A minibinder against a GNAT-family toxin from Kingella

An arginine stands out from a helix of this target, a charged side chain beside a run of leucines. The protein is the GNAT-family toxin component of a Kingella toxin-antitoxin system, or possibly one domain of it. All structures and binding outcomes here were computed, and none was measured.

Target: MNDNPAVVVLNKGVEPLNETHNRKGFDCGVPALNDFLQKFAGQKSNRNQAQTYVLSADDNETIIGYFTLTMTRFNWHEIVGKKSKTVDTAALIARLAVDKRFTGQGVGLFLLRTALEKLIIANDILGVPIIVVDAKDGVSAFYETVGFQFLEQGSSRLFITMETILNSQKIK

Starting 64-residue binder: SPKERRIKIIELVKEKFPEEFNKIFEEAKEKNIPLNGQFFFFLLIKASESELGETLEFRKLFSI

Folding the sequences together gives this model.
Amino acid sequence: MNDNPAVVVLNKGVEPLNETHNRKGFDCGVPALNDFLQKFAGQKSNRNQAQTYVLSADDNETIIGYFTLTMTRFNWHEIVGKKSKTVDTAALIARLAVDKRFTGQGVGLFLLRTALEKLIIANDILGVPIIVVDAKDGVSAFYETVGFQFLEQGSSRLFITMETILNSQKIK
Amino acid sequence: SPKERRIKIIELVKEKFPEEFNKIFEEAKEKNIPLNGQFFFFLLIKASESELGETLEFRKLFSI
Repeated sequence: MNDNPAVVVLNKGVEPLNETHNRKGFDCGVPALNDFLQKFAGQKSNRNQAQTYVLSADDNETIIGYFTLTMTRFNWHEIVGKKSKTVDTAALIARLAVDKRFTGQGVGLFLLRTALEKLIIANDILGVPIIVVDAKDGVSAFYETVGFQFLEQGSSRLFITMETILNSQKIK
Repeated sequence: SPKERRIKIIELVKEKFPEEFNKIFEEAKEKNIPLNGQFFFFLLIKASESELGETLEFRKLFSI
């Protein structure tokens, strides 16, 4: 602890995006992700179309990172191997972003883990067989490293099954 | 590559946190988790939830 860069305390947890959060101050280096948070996340939440969760700093205003959850449709033919002809509803992690000031500290993995925990709860209520992520903004290597698989060659979308997730979350 | 990055992460956990790695490995065996990408996902989630997940050494393994 001999210097003090902006070290993130990951045990703080996330909360729904609200009016105390400084959306204008957020910059993850990807304009579309900045714009979504600033302009559209609140509207999507108000319309029950997507829910955005924020990890904030100790001031409860600075946004360290965020993710957005919604539902999507997909067809099993997009997945190699014929288990079923159709799975037409999946959960989508539509966006996941970390402010440039806080990169390299495991925030992305924490946000992903937190999103999956919420989707486990959703699975207990509604059934969520597949989780899809949208990595079109150049973060597919992160998801692939973690264990997600591309839906098809050249796709910006990756997936993981709820079965795989549940195997990691059981016990304590 | 992602495969090479996975191997580097496994090697770091084994080297720096051998007791935690052994605990995670034995739990994976009890759950019949195959030793493929599913094992790595299991390892990563368990490690991130443990004390090693709070260390800068572990957290620096991820670009975001």

That arginine was target R113. The binder laid its third helix beside it, with its first helix against target E144 and T145 and its tail near the target's G104 loop. Every mutation below was in the binder, and the starting design served as the first lead.

The first variant combined P2A and K46R. P2 had rested against target E144, and K46 had hydrogen-bonded to the backbone of target K170. Computationally, it bound far more favorably and became the current lead. A2 also reached target T145, while R46 bonded to the backbone of target S168 and Q169 and lay against K170. Arginine's multiple donors plausibly suited these carbonyls, although either mutation could have contributed.

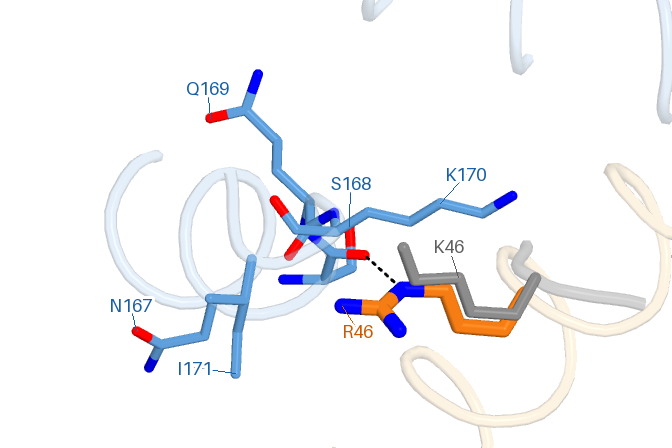
K46R beside target residues N167 to I171, with the old side chain gray, the new one orange and the target blue. Dashes in these pictures mark polar contacts in a single prediction; a bond that most other predictions lack is treated as absent in the text.

A2P and R46K reversed those changes, accompanied by L12K, at a position without lasting target contact, and Q38E, where glutamine had grazed target T164. The predicted consequence was far worse binding. No reliable bound arrangement emerged, so contacts offered no explanation. A charge replacing L12 may have disturbed the binder's fold.

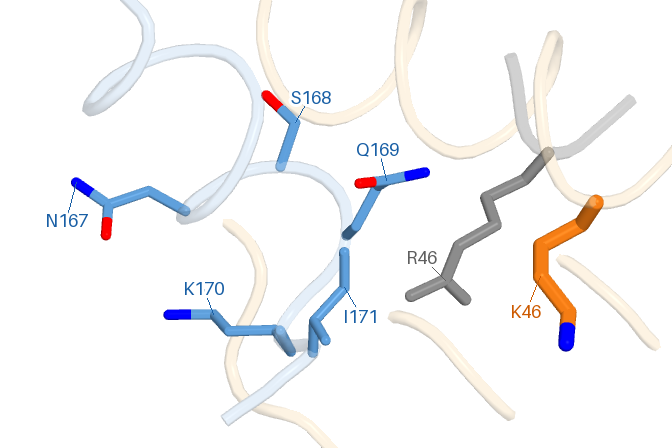
R46K beside target residues N167 to I171.

Next came R6Q, E26K, K31R and F41H. R6 had bonded to the backbone of target E144 and T145, and K31 to that of N167 and Q169; E26 lay off the interface. F41 had nestled among target L116, I160, T164, I165 and S168. Incorporating the set sharply reduced predicted affinity. Q6 and R31 kept their predecessors' bonds. H41 bonded to the target V146 backbone but lost L116, T164 and S168, suggesting that a smaller, polar ring suited this largely hydrophobic pocket poorly.

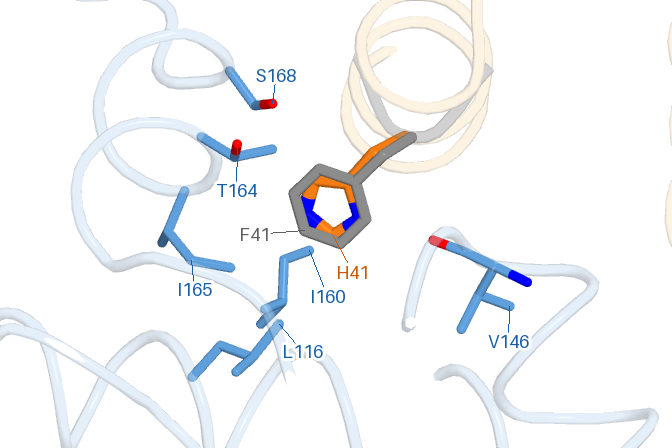
F41H among target L116, V146, I160, T164, I165 and S168.

R6Q and Q38E were then combined with G37S and I45M. G37 had skimmed target G147, and I45 had leaned on target S168. With all four in the sequence, predicted affinity was higher, and this became the current lead. Q6 preserved the backbone bonds, S37 hydrogen-bonded to target Q149 and E38 to T164, and the longer M45 reached R113. An unfavorable approach between binder E49 and target E117 also disappeared. Any of these could have helped.

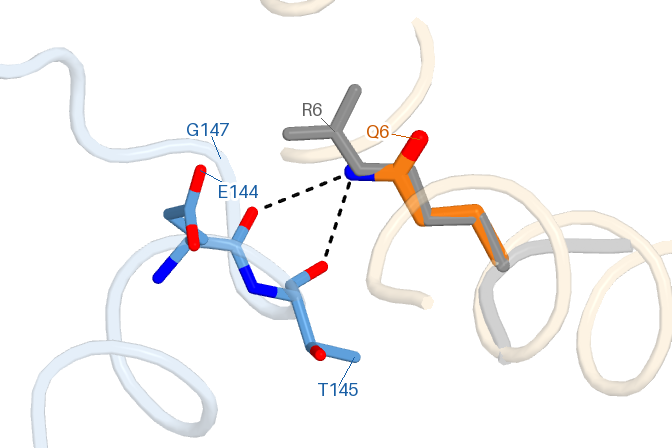
R6Q beside target E144, T145 and G147.

A2I and K31S altered the alanine against target E144 and T145 and the lysine bonded to the N167 and Q169 backbone. The modelled interaction weakened. I2 traded target T145 for A141, S31 lost touch with the target, and binder E49 again approached target E117. Serine was probably too short to replace lysine's bonds.

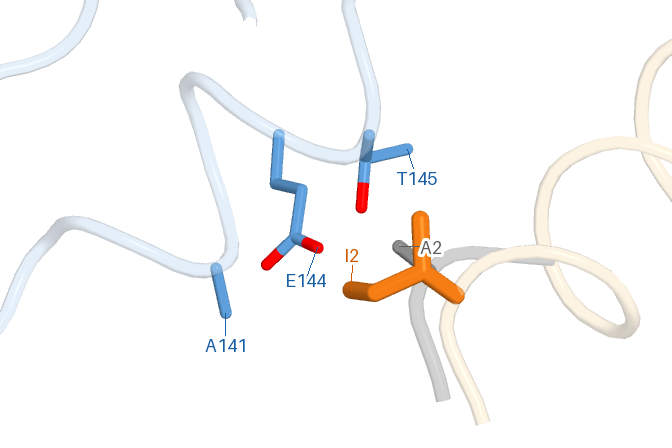
A2I beside target A141, E144 and T145.

Another variant carried A2G, R5G, F42M and E49I. A2 and R5 had both touched target T145, F42 had covered target N167 and S168, and E49 had brushed R113 and K170. Computationally, it bound comparably to the current lead, which was retained. G2 made a backbone hydrogen bond to target T145, G5 scarcely reached it, M42 kept S168, and I49 settled against R113. Either the lost side-chain contacts mattered little or the new ones compensated.

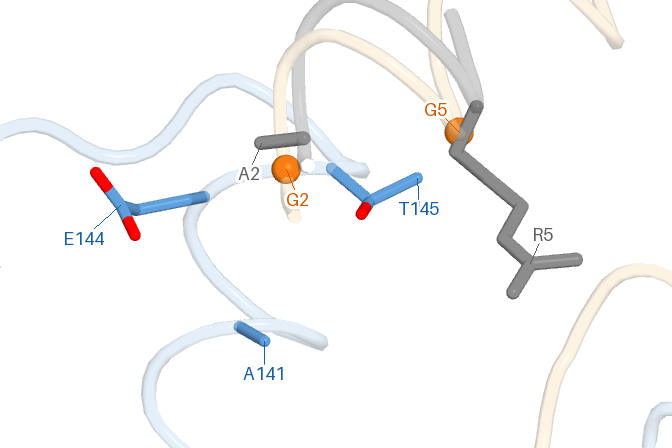
A2G and R5G beside target A141, E144 and T145.

I10L and L52V, both off the interface, were tested with L44I and S63D. L44 had touched target L109 and V146, and S63 had shared a backbone bond with target G104. Predicted binding improved, making this the current lead. I44 kept the same hydrophobic partners, and D63 bonded to the G104 backbone. Binder F41 gained a backbone bond with target V146, and F62 took over from F40 against that valine, while R59 lost target V8 and L10. A better fit around V146 was plausible, but no mutation was isolated.

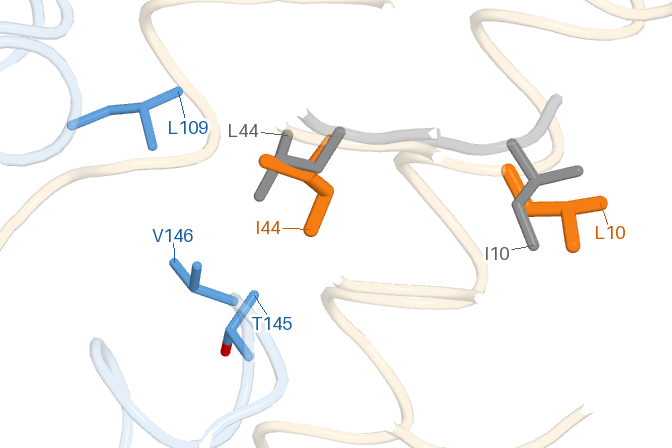
L44I and I10L with target L109, T145 and V146.

S37D and F41L changed the serine, now resting on target G147, and the phenylalanine in the pocket. Incorporating them greatly lowered predicted affinity. D37 made only glancing contacts. L41 retained most of the pocket but missed target L116, and binder F62 left V146. Leucine may have been too short to fill the space.

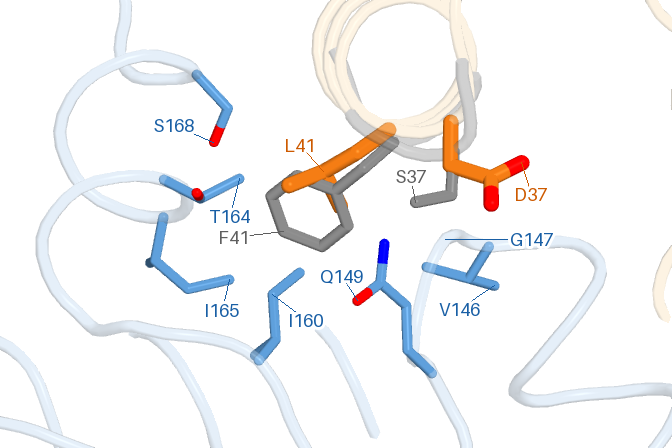
F41L and S37D with target V146, G147, Q149, I160, T164, I165 and S168.

S37A and R46F replaced that same serine and the arginine bonded to the target S168 and Q169 backbone. Once both were present, predicted affinity was much lower. A37 still touched target G147 and added Q149, but F46, which cannot donate side-chain hydrogen bonds, disengaged. Binder K31 lost its bonds too. A new salt bridge between binder E49 and target K172 apparently could not make up for these losses.

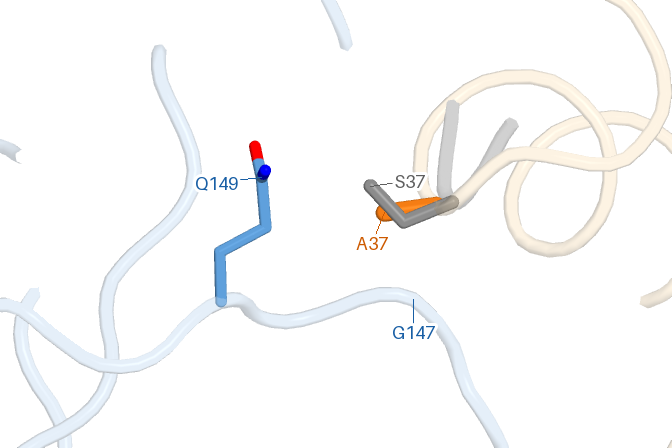
S37A beside target G147 and Q149.

R5E, F40W, F42R and E49Q followed. R5 had touched target T145 and F42 had covered N167 and S168; F40 had only skimmed T145 and V146, and E49 R113 and K170. The modelled interaction was severely undermined. E5 drew back, W40 gained nothing from its bulk, and Q49 met target R113. R42 bonded to the target N167 backbone while binder K31 lost its bonds, perhaps through competition between neighboring positive charges. Acidic E5 may also have been unwelcome near target E144.

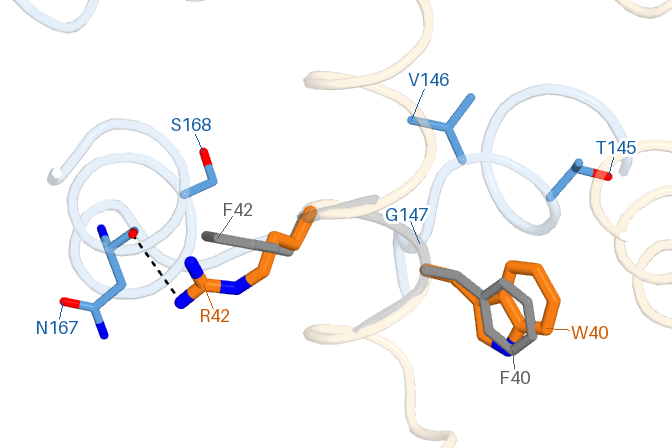
F42R and F40W with target T145, V146, G147, N167 and S168.

E49A and R59I replaced the peripheral glutamate and an arginine that had lain along target Q105 and G106, sharing a backbone bond with G106. Computationally, this variant bound less favorably. A49 remained marginal. I59 kept both neighbors but not the bond, while binder D63 lost its bond to target G104 and I64 left V98. The branched isoleucine may have shifted the tail.

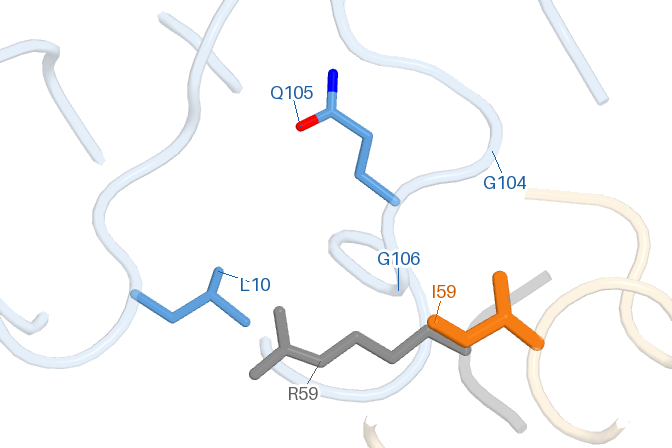
R59I beside target L10, G104, Q105 and G106.

R5V and Q6T changed the arginine against target T145 and the glutamine bonded to the E144 and T145 backbone. Predicted binding worsened greatly. V5 still touched target T145, and T6 bonded to its backbone but no longer to that of E144. Threonine probably lacked the necessary reach, and adjacent beta-branched residues may also have destabilized the helix.

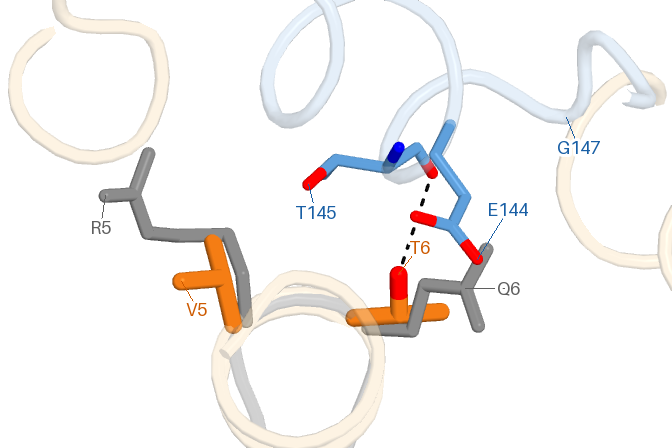
Q6T and R5V beside target E144, T145 and G147.

E38Q and M45G altered residues that had rested against target T164 and against R113 and S168, respectively. Incorporating them left predicted affinity about the same, and the current lead stayed. Q38 kept its contact, G45 hardly touched the target, and binder F41 lost target T164 and its bond with V146. The contacts did not explain this tolerance, but neither the charge nor the methionine seemed essential.

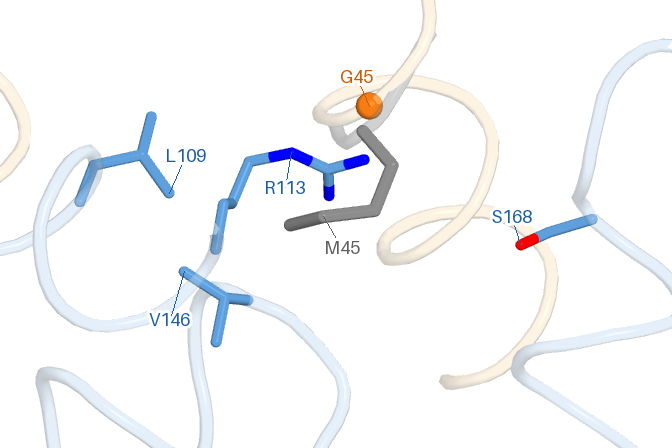
M45G with target L109, R113, V146 and S168.

Q6F, E38Q, R46K and L56P came next. Q6 and R46 had supplied bonds to the target backbone, E38 had touched target T164, and L56 had grazed G104. With these in place, predicted affinity was far lower. F6 lost its bonds, K46 kept only the one to target S168, Q38 held its contact, and P56 withdrew. Lost hydrogen bonds and a proline in the fourth helix were both plausible causes.

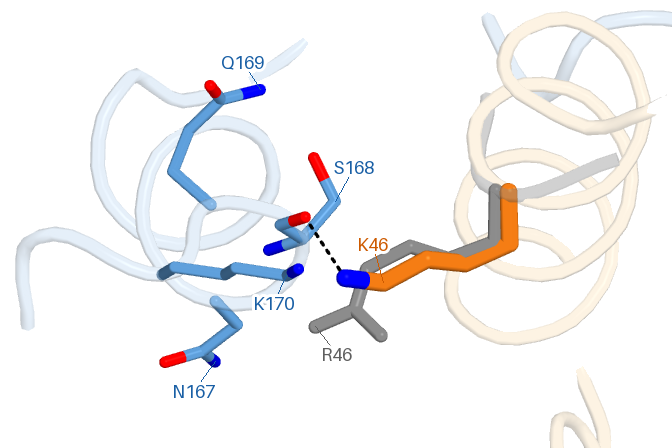
R46K beside target N167, S168, Q169 and K170.

F41L returned to the pocket alongside I9L, at a residue that had only brushed target T145. The modelled interaction was greatly weakened. L9 made no lasting contact, and L41 lost target L116, I160 and the backbone bond with V146. Every replacement of F41 had lost L116 and fared much worse, which implicated the phenyl ring, although it was never changed alone.

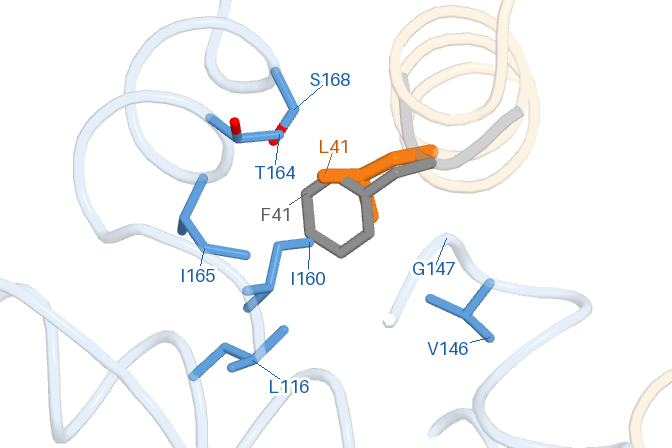
F41L among target L116, V146, G147, I160, T164, I165 and S168.

A2P, S37G and R46K restored starting residues at the contacts with target E144 and T145, G147, and S168 to K170. They came with I64P, where isoleucine had sat among target V98, V139 and F142. Computationally, the variant bound less favorably. P2 traded target T145 for A141, G37 made only light contact, and K46 formed no bonds. P64 kept target V98 and F142 and exchanged V139 for L96 and G108. Losing the R46 bonds was again a plausible contributor.

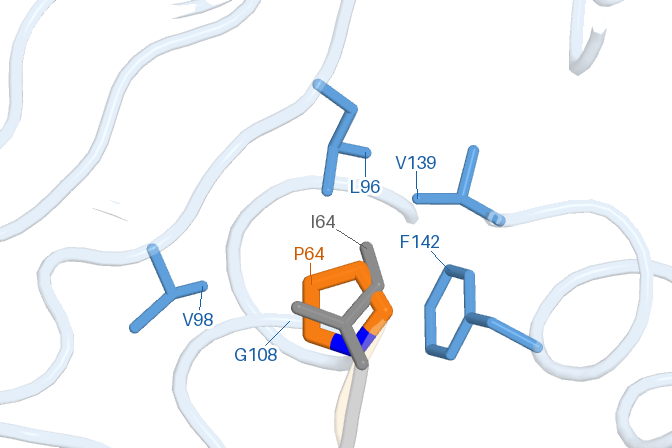
I64P among target L96, V98, G108, V139 and F142.

E27D, F40L, F42V and E49A changed a residue off the interface, two with marginal contacts, and the phenylalanine covering target N167 and S168. Predicted binding was far worse. D27 stayed clear of the target, L40 and A49 remained marginal, and V42 kept only target S168. Binder K31 lost its bonds and F41 its bond with target V146, although R46 gained N167 and I171. Smaller side chains at 40 and 42 may have supported the binder's helices less well.

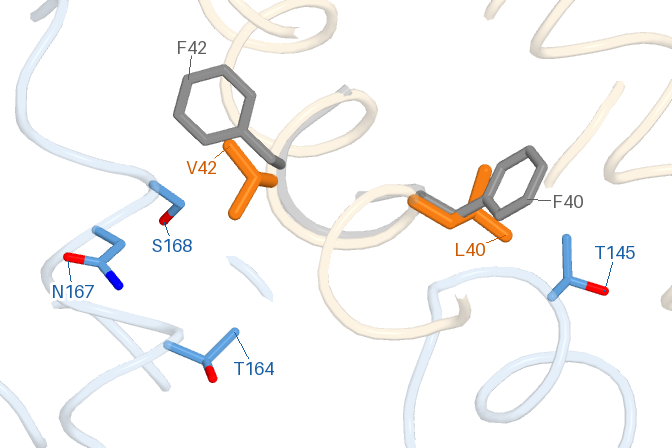
F42V and F40L with target T145, T164, N167 and S168.

The best design overall carried P2A, R6Q, I10L, G37S, Q38E, L44I, I45M, K46R, L52V and S63D. It was predicted to bind far better than the start, with a confidently modelled interface.

Final binder: SAKERQIKILELVKEKFPEEFNKIFEEAKEKNIPLNSEFFFFLIMRASESEVGETLEFRKLFDI

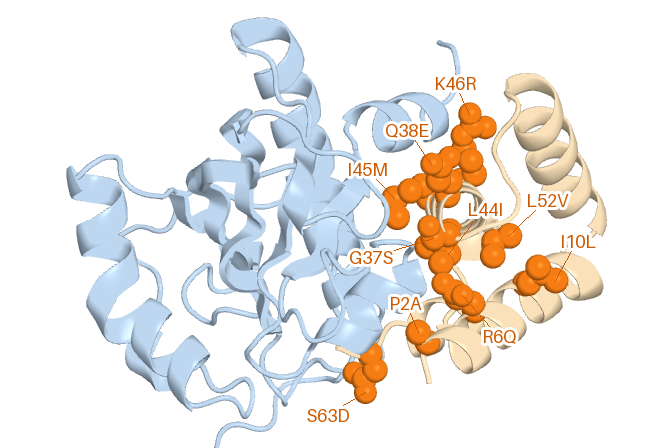
The final complex, with the target pale blue, the binder pale orange and side chains differing from the start as orange spheres.

Most mutations were tested in groups, so individual preferences remained inferences. The predictions favored phenylalanine at binder position 41, filling the pocket that included target L116, I160 and I165. Around it they favored long hydrogen-bond donors reaching the target backbone: R46 for S168 and Q169, K31 for N167 and Q169, and glutamine or arginine at 6 for E144 and T145. The leads all kept hydrophobic residues at 44, 58 and 62 against target L109, I64 near V98 and F142, and R59 along Q105 and G106.

Small residues suited binder position 2, phenylalanine or methionine suited 42, and positions 5, 38, 45 and 49 each tolerated a substitution. The predictions argued against smaller or polar residues at 41, short or nonpolar replacements for the donors, and arginine or valine at 42.